# Reshaping a nanobody against a Treponema BrnT family toxin

The target is a BrnT family toxin from an unclassified Treponema, possibly one domain of it: MTRVFEFDPEKDAINWQKHGIHLSTAALIFNDPMRIERRDDSEGNTSGEERRQTLGKAGKVLFVVYTERGEITRLIMARPATGQEKRSYYGNDPNNAGSWTKAD

The starting nanobody, numbered sequentially along its chain, is: EVQLVESGGGVVQPGGSLRLSCAASGFTISDYYMYWYRQAAGIERELIAYITPGGITAYVDSVKGRFTISRDNSENTMYLQMNSLRAEDTGLYYCARLNITANGRFPLDDDYAHWGQGTLVTVSS

A model of the two together, with the target as the first chain:
Amino acid sequence: MTRVFEFDPEKDAINWQKHGIHLSTAALIFNDPMRIERRDDSEGNTSGEERRQTLGKAGKVLFVVYTERGEITRLIMARPATGQEKRSYYGNDPNNAGSWTKAD
Amino acid sequence: EVQLVESGGGVVQPGGSLRLSCAASGFTISDYYMYWYRQAAGIERELIAYITPGGITAYVDSVKGRFTISRDNSENTMYLQMNSLRAEDTGLYYCARLNITANGRFPLDDDYAHWGQGTLVTVSS
Repeated sequence: MTRVFEFDPEKDAINWQKHGIHLSTAALIFNDPMRIERRDDSEGNTSGEERRQTLGKAGKVLFVVYTERGEITRLIMARPATGQEKRSYYGNDPNNAGSWTKAD
Repeated sequence: EVQLVESGGGVVQPGGSLRLSCAASGFTISDYYMYWYRQAAGIERELIAYITPGGITAYVDSVKGRFTISRDNSENTMYLQMNSLRAEDTGLYYCARLNITANGRFPLDDDYAHWGQGTLVTVSS
């Protein structure tokens, strides 16, 4: 019922220092009914796990990379959304260049 | 019952120092993520520093090098040492416990965070 999150504590500290975003704060976007997502096909995704990229709002629009293992949502990184990503989130990208879809 | 009580706020001149305390009861502070927030008039609360169960600390850029978070587990108390204070540091300072375990795992529910009442810091000439 309630979604459970996890993150690596050392990565969280690095993420806040690099991006100004706690991964615990990033979890809040999973309560955003307008959240959109896509598969993470980046070259940096070497884990063998299916990672996803998601855009959602928690005060501001955030870009979050995550994966799911059963009932647990593992947060990998988070940052503020770029201008292009905000346009996608708000529905102002007629080409859907990022191939985003509604989450959940 | 979980309780957090901040103290140590006061009036200080620019360049001065203060040490804030966050006395905790009802839980062991070293088991949880512990946070300091501040709130200036008319602005949303801002996270400024935290300490993890494993002792990892992090700071917002505006206080880095001036503020130091620490804890004394025998006193079940967290501290914020504030040096080189500036007028823009004026505000109500809160400590908080988030319901996050040492391995970074947490449910996102209504009991996610517990807050203290705040202690006022005023930096003025």

All structures and changes in binding described here come from computation, not experiment.

## Aromatic side chains across the CDRs

The first variant makes the replacement F106->Y in the nanobody's CDR3. F106 forms a backbone hydrogen bond with target F5, and its ring nestles among target F5, F7, S24 and A27. The replacement is predicted to weaken binding greatly, so the starting design remains the incumbent, the best design so far. The variant cannot be placed reliably on the target. Tyrosine adds only a hydroxyl, which suggests that this pocket lacks either room or a hydrogen-bond partner for it.

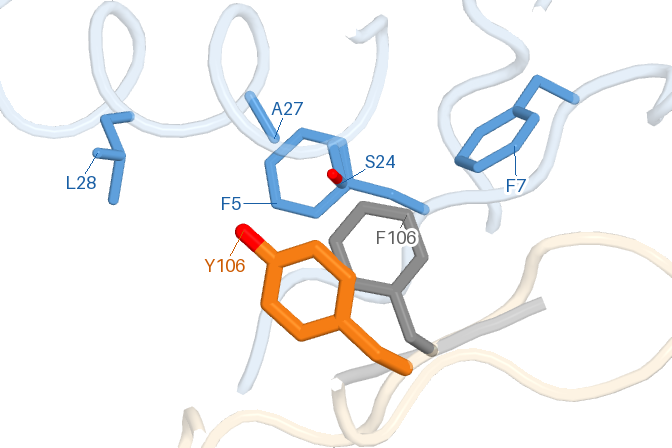
F106->Y is shown with the old side chain in gray, the new one in orange, and target F5, F7, S24, A27 and L28 in blue. Only one of the repeated predictions is pictured each time, with dashes for its possible hydrogen bonds; the text counts only contacts that most of the models share.

In CDR1, Y33->F removes the hydroxyl from a ring that rests against target F7. Predicted binding is essentially unchanged, and the incumbent keeps Y33. The phenylalanine still meets target F7 and also reaches target P9, so the hydroxyl appears dispensable here.

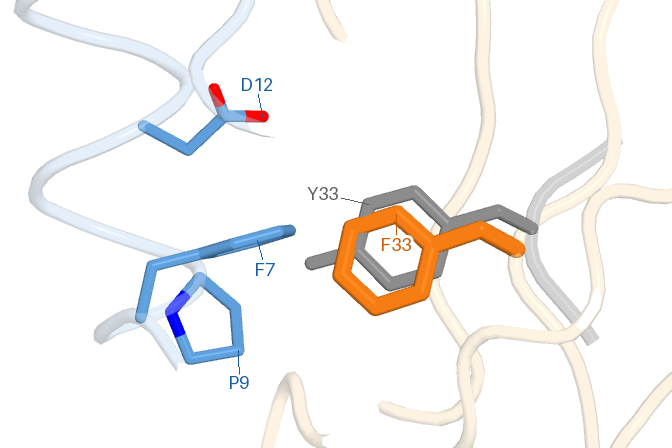
Y33->F is shown beside target F7, P9 and D12.

Y50->L alters a CDR2 residue that hydrogen-bonds to target D12 and lies against target W16 and H22. The calculation disfavors this variant, and it is set aside. No dependable bound arrangement emerges. Leucine has neither the hydroxyl nor the broad, flat ring that suits aromatic neighbors, and either loss could be responsible.

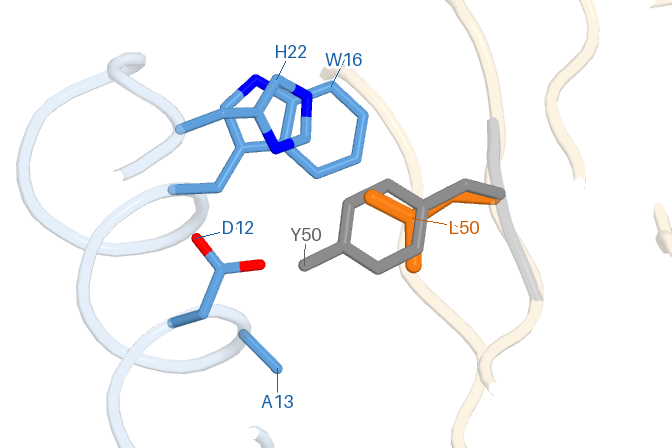
Y50->L is overlaid on the incumbent's pose, near target D12, A13, W16 and H22.

## CDR3 along the target's N-terminal strand

F106->K puts a flexible, charged side chain in place of the ring lodged among target F5, F7, S24 and A27. By the model, this variant is far less likely to bind, and F106 stays. The new contacts are uncertain, but burying a charge in a mostly nonpolar pocket is probably costly, as is giving up the ring's packing.

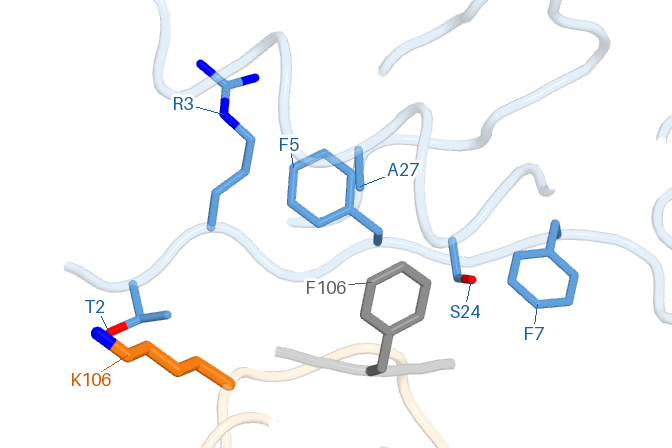
F106->K is superimposed on the incumbent's pose, with target residues including F5, F7, S24 and A27.

One position along, P107->S changes a residue that only grazes target T2, R3 and V4. The modelled interaction gets stronger, and this variant becomes the incumbent. Serine makes the same glancing contacts, so they do not explain the gain. One possibility is that releasing proline's backbone constraint lets CDR3 settle more comfortably along the target strand.

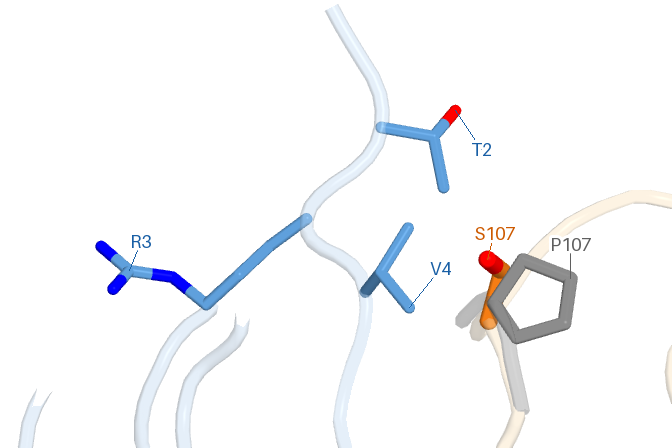
P107->S appears next to target T2, R3 and V4.

R105->D reverses the charge of a CDR3 residue that forms a salt bridge with target E6 and lies across target V4, E6 and I72. A large loss of binding is predicted, and the replacement is dropped. The model finds no convincing placement for the variant. Aspartate would probably repel target E6, and it is too short to cover the nonpolar surface that arginine reaches.

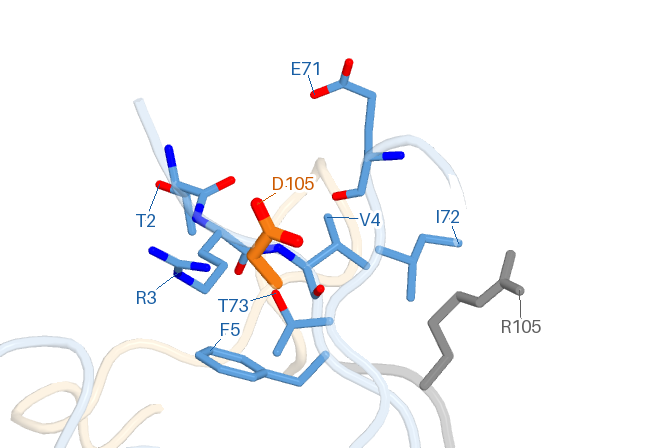
R105->D is laid onto the incumbent's pose, near target residues including V4, F5, E71 and I72.

The next variant combines Y59->V + I100->L + F106->R. In CDR2, Y59 brushes target W16 and Q17; in CDR3, I100 leans on target F7 and F106 fills its pocket beside target F5. The calculation strongly disfavors the combination, leaving the incumbent in place. There is no trustworthy complex to inspect. Arginine at 106 is the natural suspect, given the result with lysine, but the effects of the three replacements cannot be separated.

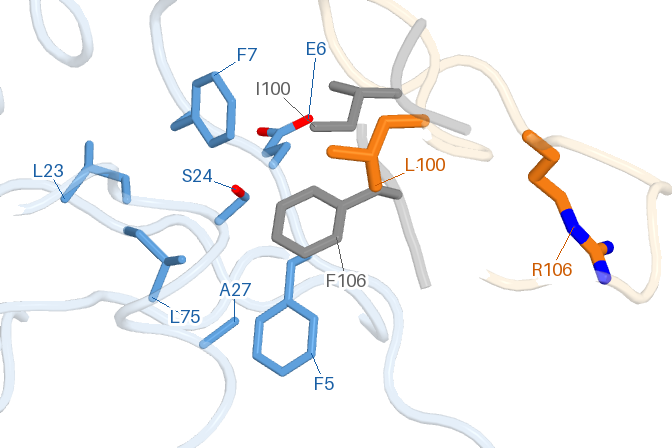
F106->R and I100->L are overlaid on the incumbent's pose, among target residues including F5, F7, S24 and A27.

G104->K adds a long side chain where the CDR3 backbone hydrogen-bonds to the backbone of target F7. The modelled interaction gets much weaker, so glycine is retained. How the variant would sit is unresolved. Glycine fits tight spaces and adopts backbone angles that other residues resist, and either property may be needed for this close pairing of backbones.

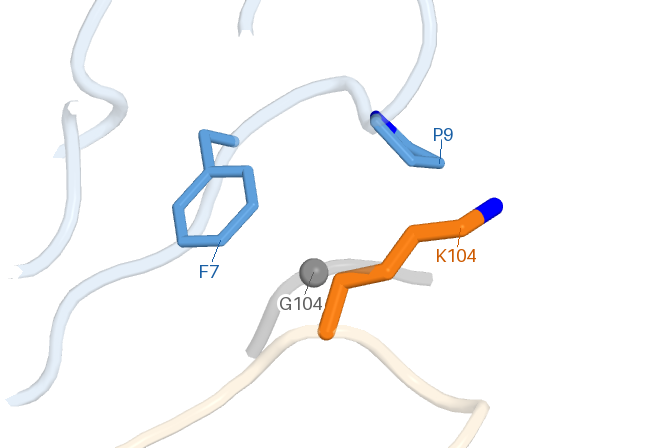
G104->K is shown with target F7 and P9.

## The rim of the interface

N103->G removes a CDR3 side chain at a position that only skims target F7 and P9. The calculation has no real preference, and the incumbent keeps N103. Glycine stays in similarly faint contact with the same residues, suggesting that the asparagine side chain contributes little.

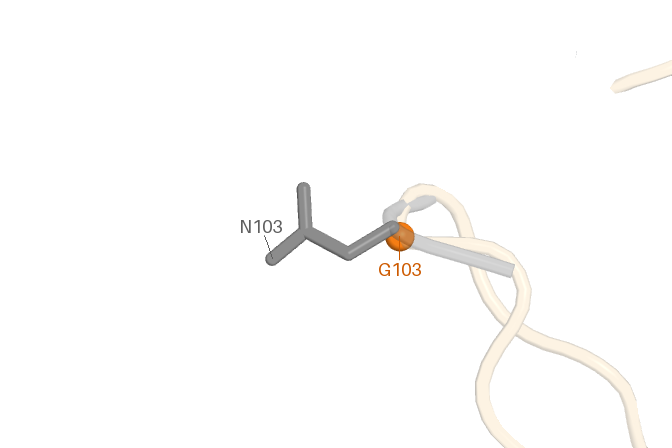
N103->G is shown with no target residue close enough to be drawn.

Y59->N puts a smaller polar residue in place of the CDR2 tyrosine at the fringe of target W16 and Q17. By the model, binding is about as likely as before, and the replacement is not carried forward. Asparagine retains a light touch on target W16 alone. The ring seems to matter little at this peripheral position.

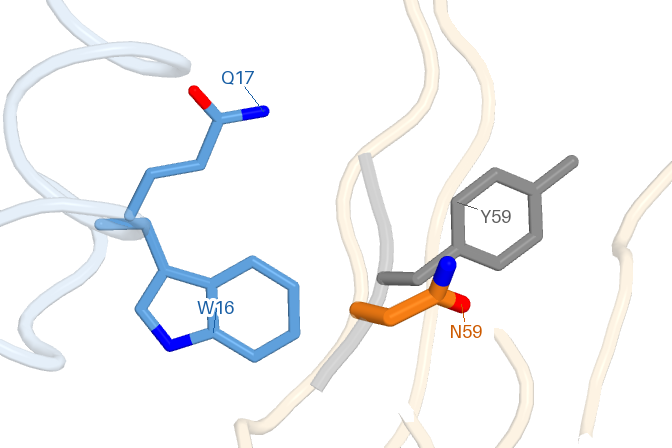
Y59->N appears beside target W16 and Q17.

## Around target H22 and the neighboring helix

Y35->V + N103->D + R105->W changes CDR1 and CDR3 together. Y35 rests against target H22 and hydrogen-bonds to it, N103 skims target F7 and P9, and R105 pairs with target E6 while covering target V4 and I72. The set is predicted to weaken binding sharply and is discarded. No reliable bound structure results. Losing the hydrogen bond and salt bridge is a plausible cause, though no single replacement can be blamed.

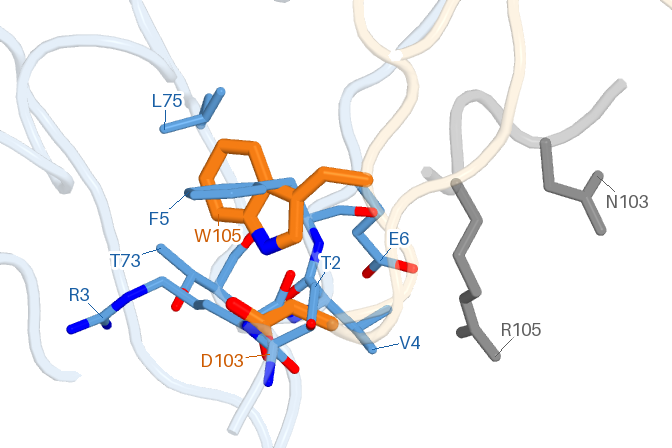
R105->W and N103->D are superimposed on the incumbent's pose, with target residues including V4, F5 and E6.

Y35->Q + L108->M + Y112->N again changes the partner of target H22, along with two CDR3 residues. L108 sits against target F5, A27 and L28, while Y112 hydrogen-bonds to target S24. This variant is much less likely to bind, by the model, and the incumbent stands. Its contacts cannot be assigned with confidence. Glutamine and asparagine can form hydrogen bonds, but may fall short of partners that tyrosine reaches; methionine's share in the result is unknown.

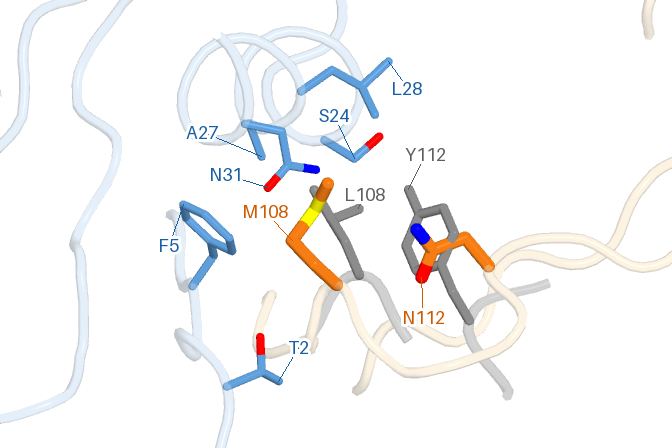
L108->M and Y112->N are shown with target residues including F5, S24, A27 and L28.

Within CDR3, L98->D + S107->P + L108->F introduces a charge, restores the original proline and enlarges a nonpolar side chain. L98 has marginal contact with target S24, S107 grazes target T2, R3 and V4, and L108 covers target F5, A27 and L28. The modelled interaction gets weaker, and none of the three is adopted.

D98 has no persistent target contact, and P107 grazes the same residues as serine. F108 keeps leucine's partners, reaches target N31 and forms a backbone hydrogen bond with target R3, while nanobody Y33 gains contact with target H22. Added contacts thus do not guarantee a better prediction. Undoing the favorable serine probably costs something, and a charge at 98 may as well.

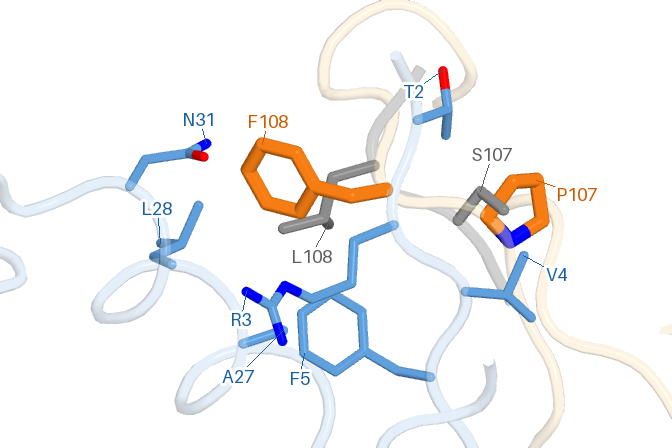
L108->F and S107->P are shown with target residues including R3, F5, A27, L28 and N31.

Y50->W + N99->A + L108->F spans CDR2 and CDR3. In the incumbent, Y50 lies against target W16 and H22 and hydrogen-bonds to target D12 and the backbone of target A13. N99 has no lasting target contact, and L108 meets target F5, A27 and L28. The calculation favors this variant, which becomes the incumbent with all three replacements.

W50 keeps the aromatic neighbors but gives up tyrosine's hydrogen bonds, F108 covers the same patch as leucine, and A99 remains out of steady contact. Nanobody Y33 gains contact with target H22, while framework L47 loses its contact with target W16. Larger aromatic surfaces may fit these patches better, or alanine may help shape CDR3, but the credit belongs to the set.

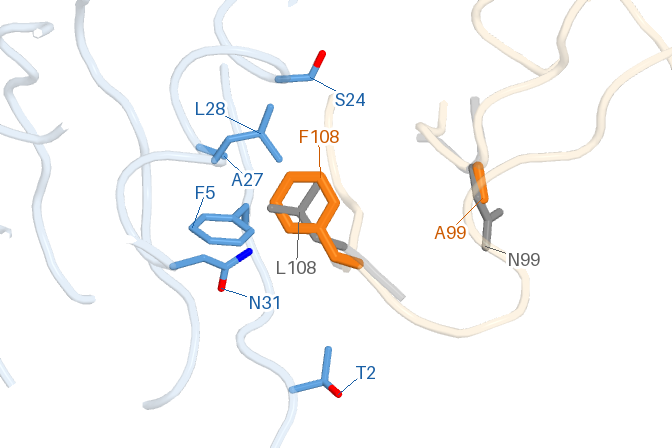
L108->F and N99->A are shown with target residues including F5, S24, A27 and L28.

## The base and center of CDR3

L98->F enlarges a residue at the base of CDR3 that has no consistent target contact in the incumbent. The replacement is predicted to strengthen binding and is carried forward. F98 makes no steady contact either, but nanobody S107 now hydrogen-bonds to the backbone of target R3. The benefit may be indirect, with the ring supporting the loop in a shape that suits the target strand.

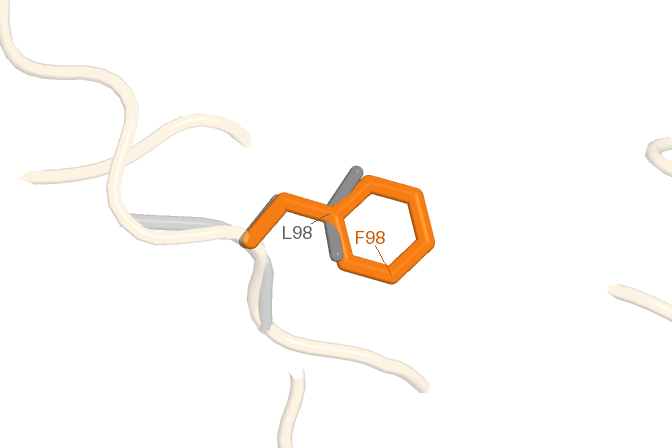
L98->F is shown with no target residue near enough to appear.

F106->Y is now tried in this remodelled loop, where F106 still pairs with the backbone of target F5 and sits among target F5, F7, S24 and A27. The calculation heavily disfavors it, and the incumbent is unchanged. Again no credible bound arrangement is found. The same result in two backgrounds suggests that the pocket itself is intolerant of the hydroxyl.

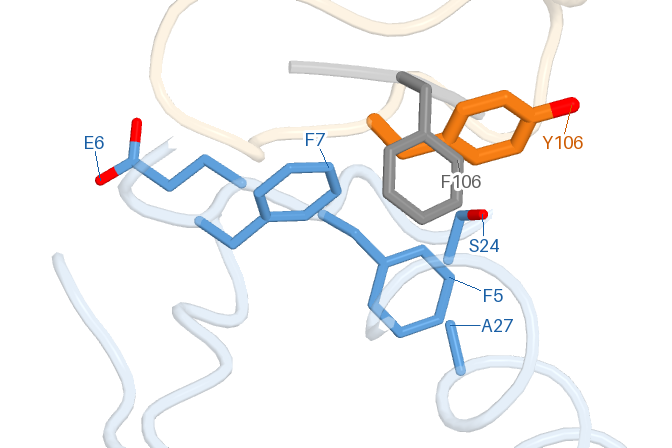
F106->Y is overlaid on the incumbent's pose, beside target F5, E6, F7, S24 and A27.

## The interface as a whole

The best design overall carries Y50->W + L98->F + N99->A + P107->S + L108->F. By the model, it is far more likely to bind than the starting nanobody, and its interface is predicted with confidence.

Its sequence is: EVQLVESGGGVVQPGGSLRLSCAASGFTISDYYMYWYRQAAGIERELIAWITPGGITAYVDSVKGRFTISRDNSENTMYLQMNSLRAEDTGLYYCARFAITANGRFSFDDDYAHWGQGTLVTVSS

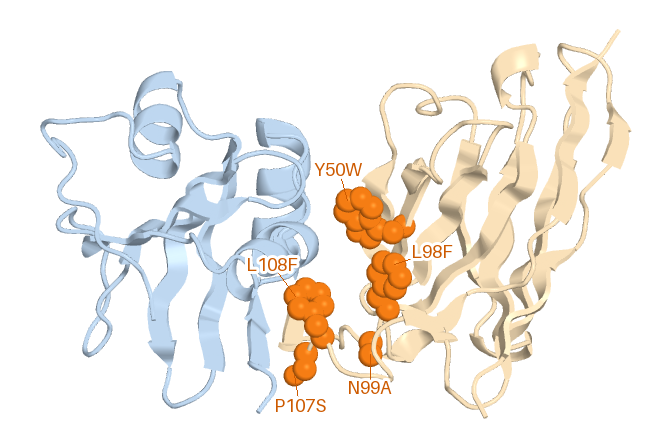
The whole final complex shows the target in pale blue and the nanobody in pale orange, with side chains that differ from the start as orange spheres.

Against this target, the predictions favor a CDR3 that pairs its backbone with the target's N-terminal strand. That means glycine at nanobody position 104 opposite target F7, arginine at 105 for the salt bridge with target E6, and phenylalanine at 106 in the pocket lined by target F5, F7, S24 and A27. Serine is preferred to proline at 107, and phenylalanine to leucine at 98, where it may support the loop.

The favored design also sets aromatic side chains on the flanking patches: nanobody W50 against target W16 and H22, and nanobody F108 against target F5, A27 and L28, both supported only as a set with A99. Nanobody Y35 hydrogen-bonds to target H22, while Y33 and I100 cover target F7. Phenylalanine at 33, asparagine at 59 and glycine at 103 are each tolerated without predicted gain.

The calculations argue against a hydroxyl or positive charge at nanobody position 106, an acidic residue at 105, a long charged side chain at 104, and trading the ring at 50 for leucine. Shortening nanobody Y35 or Y112 also looks risky, although that evidence comes only from combined replacements.